# Side-chain swaps in a nanobody designed against TsaB

The target is TsaB, the dimerization subunit of the tRNA threonylcarbamoyltransferase complex, from a Planctomycetota bacterium.

Target sequence: MLLAFESIARTASACLVDAAGREVAFADLAGGEAERGLVSLLDGLIRAHGLPTELAVAAGPGSFTGLRIGVVAARTLGWIEHLPVHAVDSLAARAAEAGDGLWWVLISLKRDTTFHGLFRVQGGVVETLQPTVAALDAAAAILHPLTAQAVAIGPALSSKPDLASRWCPGIALGEVAQLTARGVARLARQVPPQAWDKILPAYHQASAPELQRARAAQTQPPNPSQLSP

Starting nanobody, numbered sequentially along the chain: QVQLVETGGGLVQAGGSLRLSCAASGNISRFAAMGWYRQAPGKQRELVAAILSDGDTNYADSVQGRFTISRDNAKNAVYLQMNSLTPEDTAVYFCNAAAAFEPFSEEPYQYWGQGTQVTVSS

Predicted structure:
Amino acid sequence: MLLAFESIARTASACLVDAAGREVAFADLAGGEAERGLVSLLDGLIRAHGLPTELAVAAGPGSFTGLRIGVVAARTLGWIEHLPVHAVDSLAARAAEAGDGLWWVLISLKRDTTFHGLFRVQGGVVETLQPTVAALDAAAAILHPLTAQAVAIGPALSSKPDLASRWCPGIALGEVAQLTARGVARLARQVPPQAWDKILPAYHQASAPELQRARAAQTQPPNPSQLSP
Amino acid sequence: QVQLVETGGGLVQAGGSLRLSCAASGNISRFAAMGWYRQAPGKQRELVAAILSDGDTNYADSVQGRFTISRDNAKNAVYLQMNSLTPEDTAVYFCNAAAAFEPFSEEPYQYWGQGTQVTVSS
């Protein structure tokens, strides 16, 4: 059995699937916070259904705190139980959860920056047409030529309701729902697993302020007032 | 730490051509997209042309058919061939690179050059 989980925002979910990919169980925190509930959520599924043979985690994009919690859980369980870990992209997993189609996934986790990617799902198999990238909301985003034929999905449609149409005029708008562990489970076995000690060994050592400063400095374009015409 | 440096800007007469180059200090094959933005005085920065990691290209309507973006992975460079220039093309042109998201990476998501001036006289 594969145990998939995500904590890419403030809450979390977990999904247990069998060797054929059929859902055995699903649990979420029902609005509870990932920091306080993820470990108990996973423990509850393991006590009810036994130990998994594989793990899968959404490795981002996501909130810094939420991703840290999920990564620590995946590394700890992988270490203790000697389990392989499938670390999956959050946007590709969200596309997998949506089912077959051409999906332009938008997830916003910062005020001025939105992550987006373009994925084709066919027979449950996810093809990445445009890898996940961050773009500044105020700037025109670089889009794959097929984006205009896609359906935009993801929570940025709710939190930034005009953004997708501004970046891609006339784009069809679909579901606003956030990724759950179901999407992680559906994508997991399409991504090669890693040993627990291969999951970004420096991630837990980097200070949160240093990571936040680095990301902020690199996502803002030069100030227009400093440019000469 | 990748740096982007634009060259090839300058003064050109209307109807003329210029070729902009963007040299990267590192391997550009890791980028999901690279492109050119421009900003004229008093205007917002706009996307001009982009090239994706699979080689697909995208252009602003105002430059379609006149500008061509290309990439040379061996030289770690992206080019913008600008033909049939008009005074409305006068702007500072910026190279941009968007890194594909990699789990647990501390690398920046985007890189910007400092810009190169293009001036089209009538």

All structures and binding effects described here come from computed predictions, not from measurements.

## Mutant 1

The nanobody gets serine in place of Gly35 in CDR1 and tyrosine in place of Phe101 in CDR3. Gly35 grazes the target's Ile142. Phe101 packs on the target's Ala59, Gly60, Pro61 and Thr132, and forms a backbone-to-backbone hydrogen bond with Thr132.

The predicted effect is strongly negative. No reliable pose emerges, and this mutant alone cannot say which swap is responsible. The starting sequence remains the working design.

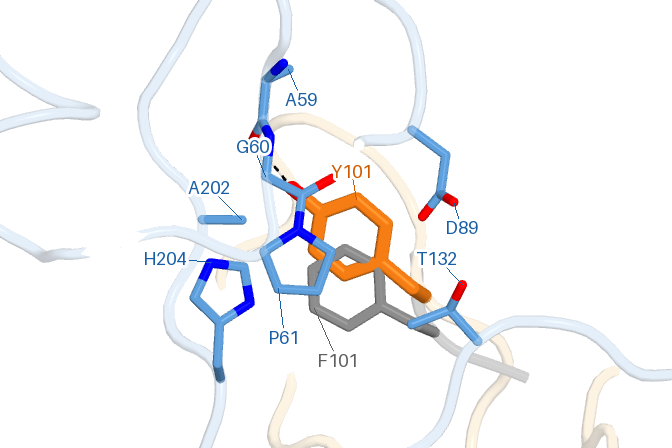
Tyrosine (orange) in place of Phe101 (gray), with target residues including Ala59, Pro61 and Thr132 in blue. Only one of the repeated predictions is pictured each time, with dashes for its possible hydrogen bonds; some don't hold up in repeat predictions, and the text doesn't count them.

## Mutant 2

Here tyrosine in place of Phe101 is the only swap, at the same site beside the target's Pro61 and Thr132.

This is expected to be a stronger binder, and it becomes the working design. The pose shifts, and Tyr101 keeps the Gly60, Pro61 and Thr132 contacts while adding a hydrogen bond to the target's Ala59 backbone and packing on its Phe115. Tyrosine probably suits the site by offering the same ring plus a polar tip. The comparison also implicates Ser35 in mutant 1.

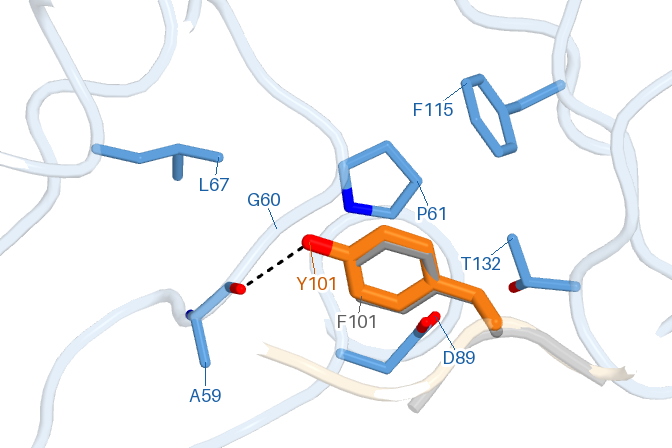
Tyrosine in place of Phe101, with the target's Ala59, Pro61, Phe115 and Thr132.

## Mutant 3

This mutant has tyrosine in place of Leu52 in CDR2, phenylalanine in place of Tyr101, and glutamine in place of Phe104 in CDR3. On the target, Leu52 rests against His144, Tyr101 bonds to Ala59, and Phe104 packs on Val71, Pro201 and Ala202.

By the model, it is much less likely to bind, and it is dropped. There is no dependable pose to inspect. Losing both the hydroxyl at 101 and the hydrophobic ring at 104 could matter, but the swaps cannot be separated.

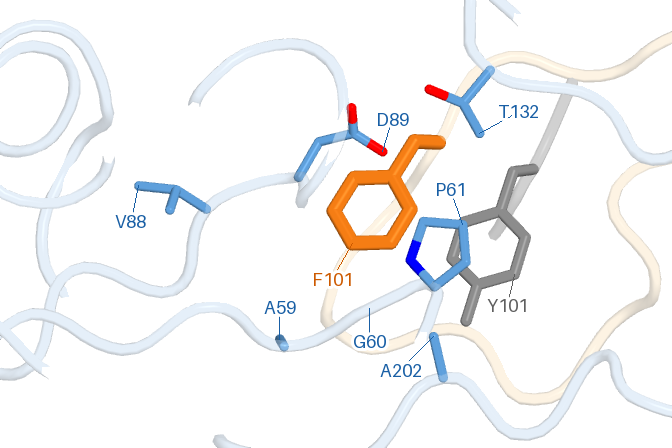
Phenylalanine in place of Tyr101, with the target's Ala59, Gly60, Pro61 and Thr132.

## Mutant 4

CDR3 receives tyrosine in place of Asn96, arginine in place of Tyr101 and phenylalanine in place of Tyr109. Asn96 brushes the target's Ile142, Tyr101 lies against its Pro61 and Phe115, and Tyr109 packs on Phe115 and Ala134.

The combination is predicted to impair binding severely, so the working design stands. No pose is trustworthy. A flexible, charged arginine may be a poor substitute for the ring at 101, though either other swap could contribute.

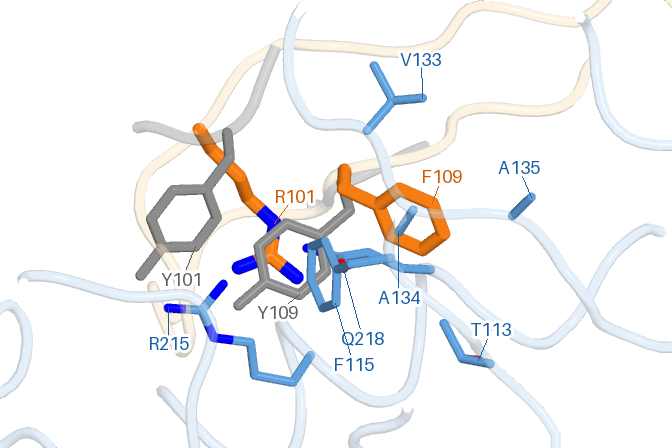
Arginine in place of Tyr101 and phenylalanine in place of Tyr109, laid onto the working design's pose near the target's Phe115, Val133 and Ala134.

## Mutant 5

Next comes glutamate in place of Asp54, a CDR2 residue in marginal contact with the target's His144.

The predicted effect is neutral, and the swap is not kept. Glu54 finds no lasting partner, while the binder's Glu107 gains a backbone hydrogen bond to the target's Arg215. Position 54 seems too peripheral for a longer acid to matter.

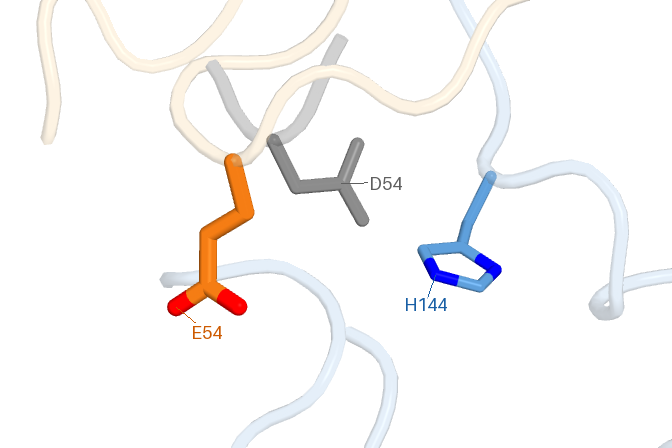
Glutamate in place of Asp54, with the target's His144.

## Mutant 6

The swap is serine in place of Asn58, which hydrogen-bonds from CDR2 to the backbone of the target's Leu143.

Predicted binding is about the same, and Asn58 stays. Ser58 makes no consistent target contact, so the bond appears dispensable, perhaps because water can satisfy the same groups.

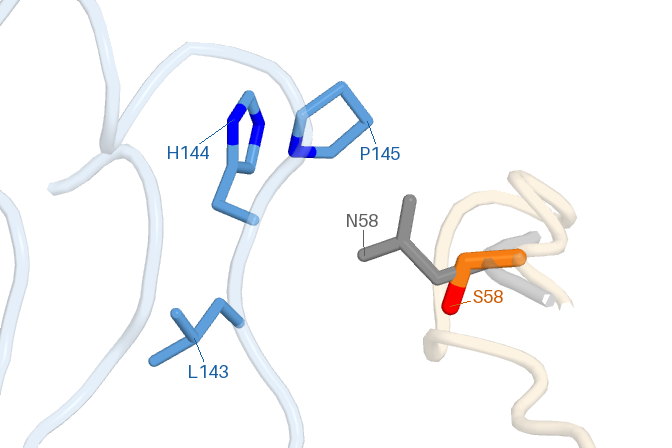
Serine in place of Asn58, with the target's Leu143, His144 and Pro145.

## Mutant 7

This one puts serine in place of Phe104, whose ring lies on the target's Val71, Pro201 and Ala202.

The swap is expected to hurt and is discarded. Ser104 packs only on the target's Leu200. A small polar side chain probably leaves much of this hydrophobic patch uncovered.

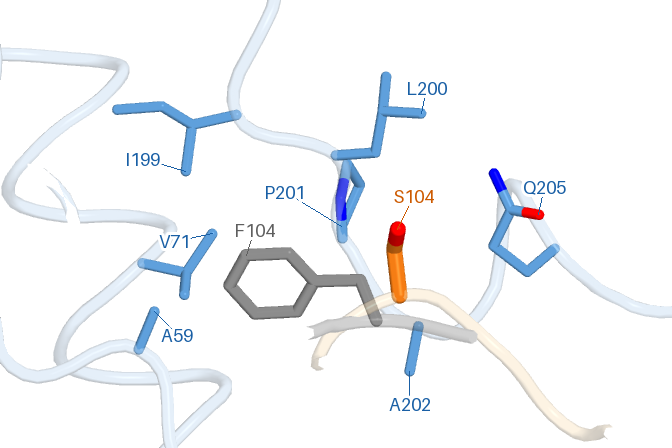
Serine in place of Phe104, with the target's Val71, Leu200, Pro201 and Ala202.

## Mutant 8

The swaps are valine in place of Thr57 in CDR2, and leucine in place of Ala100 and glutamate in place of Gln110 in CDR3. Each original touches the target lightly: Thr57 at Pro145, Ala100 along Pro131 to Val133, and Gln110 along Ala134 to Leu136.

The result is expected to be a far weaker binder and is set aside. It has no convincing pose, and such faint contacts do not explain the loss. Crowding at 100 or the new charge at 110 are possibilities.

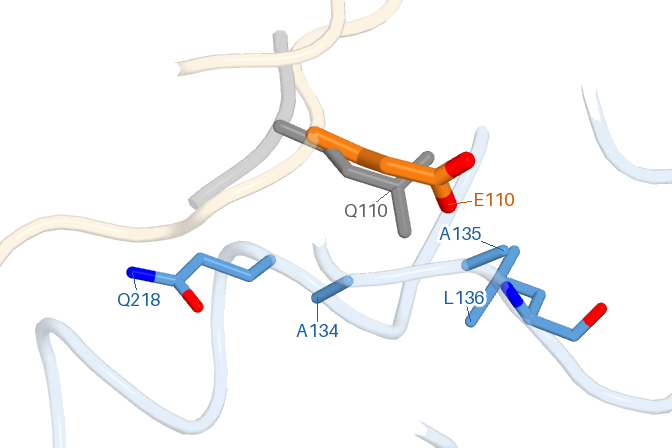
Glutamate in place of Gln110, laid onto the working design's pose beside the target's Ala134, Ala135 and Leu136.

## Mutant 9

Now the binder has proline in place of Asn58, the residue bonded to the target's Leu143 backbone.

The predicted effect is negative, so asparagine remains. Pro58 only skims Leu143. Since serine loses the same bond without penalty, the likelier cause is proline itself, whose constrained backbone and missing amide hydrogen may disturb this stretch of the nanobody.

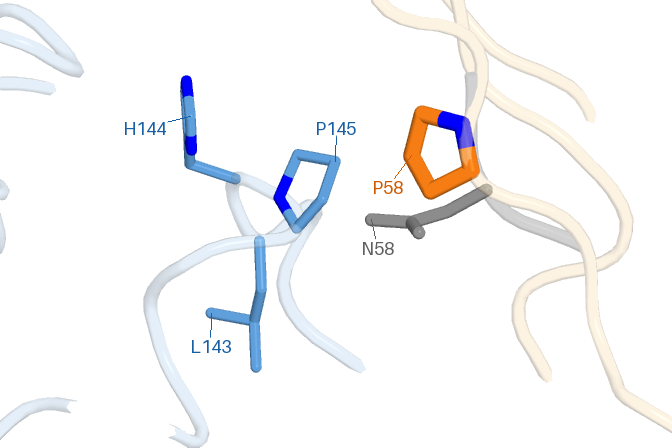
Proline in place of Asn58, with the target's Leu143, His144 and Pro145.

## Mutant 10

This mutant carries methionine in place of Tyr101, which bonds to the target's Ala59 and Thr132 and packs on its Gly60, Pro61 and Phe115.

The model makes it far less likely to bind, and Tyr101 stays. No reliable pose is found. As a lone swap, it suggests that hydrophobicity is not enough here and that the site needs a flat, rigid ring.

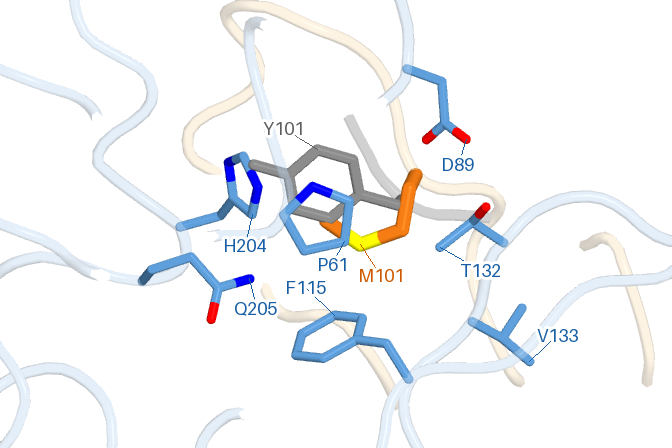
Methionine in place of Tyr101, with the target's Pro61, Phe115 and Thr132.

## Mutant 11

Here we have phenylalanine in place of Leu52, along with glutamine in place of Ala98 and proline in place of Glu106 in CDR3. Leu52 packs on the target's His144 and Ala98 on its Val133, while Glu106 grazes its Ala202 and Gln205.

Together they are predicted to improve binding, and all three enter the working design. Phe52 spreads across the target's Gln130 and Ile142 through Pro145. Gln98 adds Ile142 to its Val133 contact, and Pro106 lightly touches the target's Leu211 and Arg215.

Elsewhere in the binder, Asp56 gains packing on His144, Glu107 bonds through its backbone to Arg215, and Ala33 loses Ile142. The larger side chains at 52 and 98 plausibly cover more surface, but no swap can take sole credit.

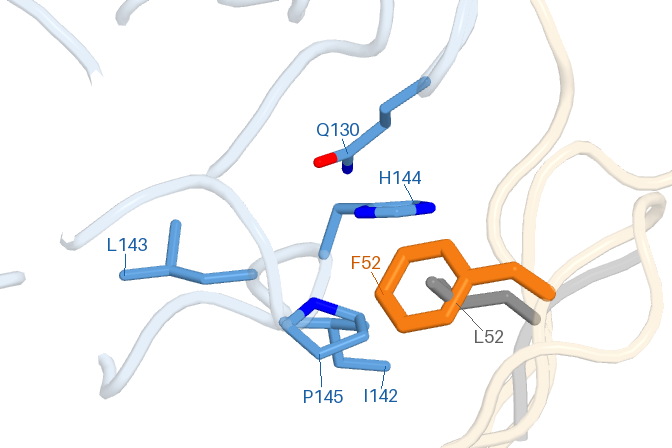
Phenylalanine in place of Leu52, with the target's Gln130 and Ile142 through Pro145.

## Mutant 12

The binder gets proline in place of Asp56 in CDR2 and leucine in place of Ala99 in CDR3. Asp56 hydrogen-bonds to the target's His144 and packs on both it and Pro145. Ala99 brushes the target's Thr132 and Val133.

The pair is expected to help, and this becomes the working design. Pro56 keeps only the Pro145 contact, and Leu99 remains marginal. The binder's Ala100 now packs on the target's Pro131, and its Tyr109 trades a hydrogen bond with Arg215 for a backbone bond with the target's Thr219. Its Asp54 also loses a bond to His144.

These contacts do not clearly explain the gain. Proline may stiffen CDR2, or leucine may help seat CDR3.

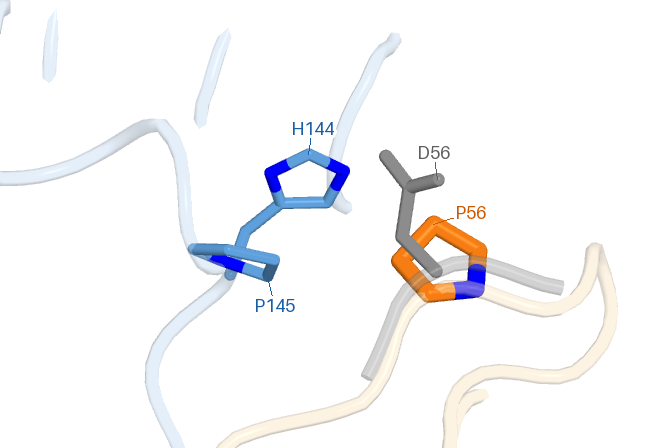
Proline in place of Asp56, with the target's His144 and Pro145.

## Mutant 13

The swap is aspartate in place of Pro106, which lies loosely against the target's Leu211 and Arg215.

It is expected to make no real difference, so proline is retained. Asp106 grazes the same residues plus the target's Gln218, with no salt bridge to Arg215. This position seems to ask little of its side chain.

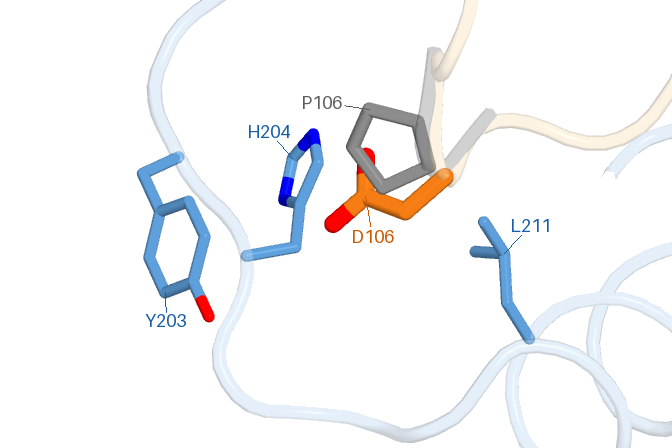
Aspartate in place of Pro106, with the target's Tyr203, His204 and Leu211.

## Mutant 14

This mutant has phenylalanine in place of Gly35, which just reaches the target's Ile142.

It is expected to be a weaker binder and is not kept. Phe35 does pack on Ile142, and the binder's Asp54 regains His144. However, the binder's Tyr37 loses its hydrogen bond to the target's Ala140, Ala50 loses Ile142, and Phe52 loses the target's Gln130. The ring probably displaces neighbors that already fit well. Serine's poor showing here also suggests that glycine suits the position.

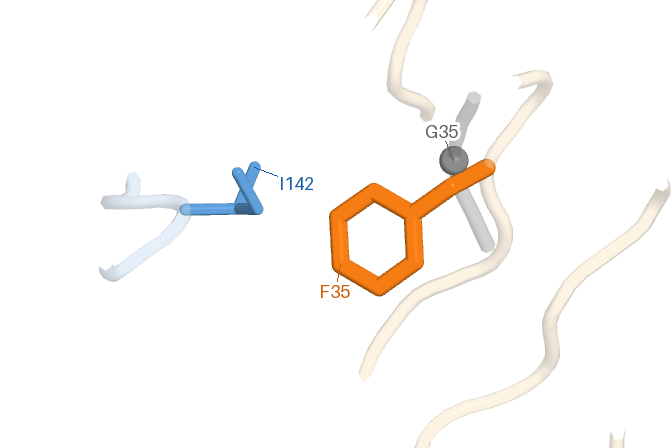
Phenylalanine in place of Gly35, with the target's Ile142.

## What this target wants from a binder

The best design overall is mutant 12, which carries Phe52, Pro56, Gln98, Leu99, Tyr101 and Pro106. It is expected to be a much stronger binder than the starting nanobody, and its interface is modelled with confidence.

Final sequence: QVQLVETGGGLVQAGGSLRLSCAASGNISRFAAMGWYRQAPGKQRELVAAIFSDGPTNYADSVQGRFTISRDNAKNAVYLQMNSLTPEDTAVYFCNAQLAYEPFSPEPYQYWGQGTQVTVSS

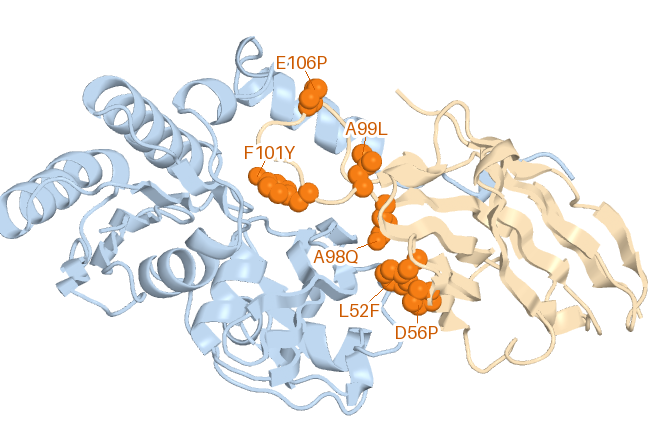
The final complex, with the target pale blue, the binder pale orange and the side chains that differ from the start as orange spheres.

The predictions favor aromatic rings in CDR3. Tyrosine is the best residue tried at 101, where it packs on the target's Gly60, Pro61, Phe115 and Thr132, although its Ala59 bond is absent from the final model. Position 104 prefers a large hydrophobe, with phenylalanine ending up against the target's Phe64, Leu67 and Leu200. The binder's Tyr109, Gln110 and Trp112 add packing and hydrogen bonds around the target's Ala134 and Thr219, but none is tested alone.

Around the target's Ile142 to Pro145, the model favors close, largely nonpolar packing from the binder's Tyr37, Leu47, Ala50, Phe52, Pro56 and Gln98, with the last three supported only in combinations. Binder positions 54 and 106 tolerate the acids tried, and 58 tolerates serine.

The predictions argue against replacing Gly35 with serine or phenylalanine, putting proline at 58, or giving up the ring at 101 or 104.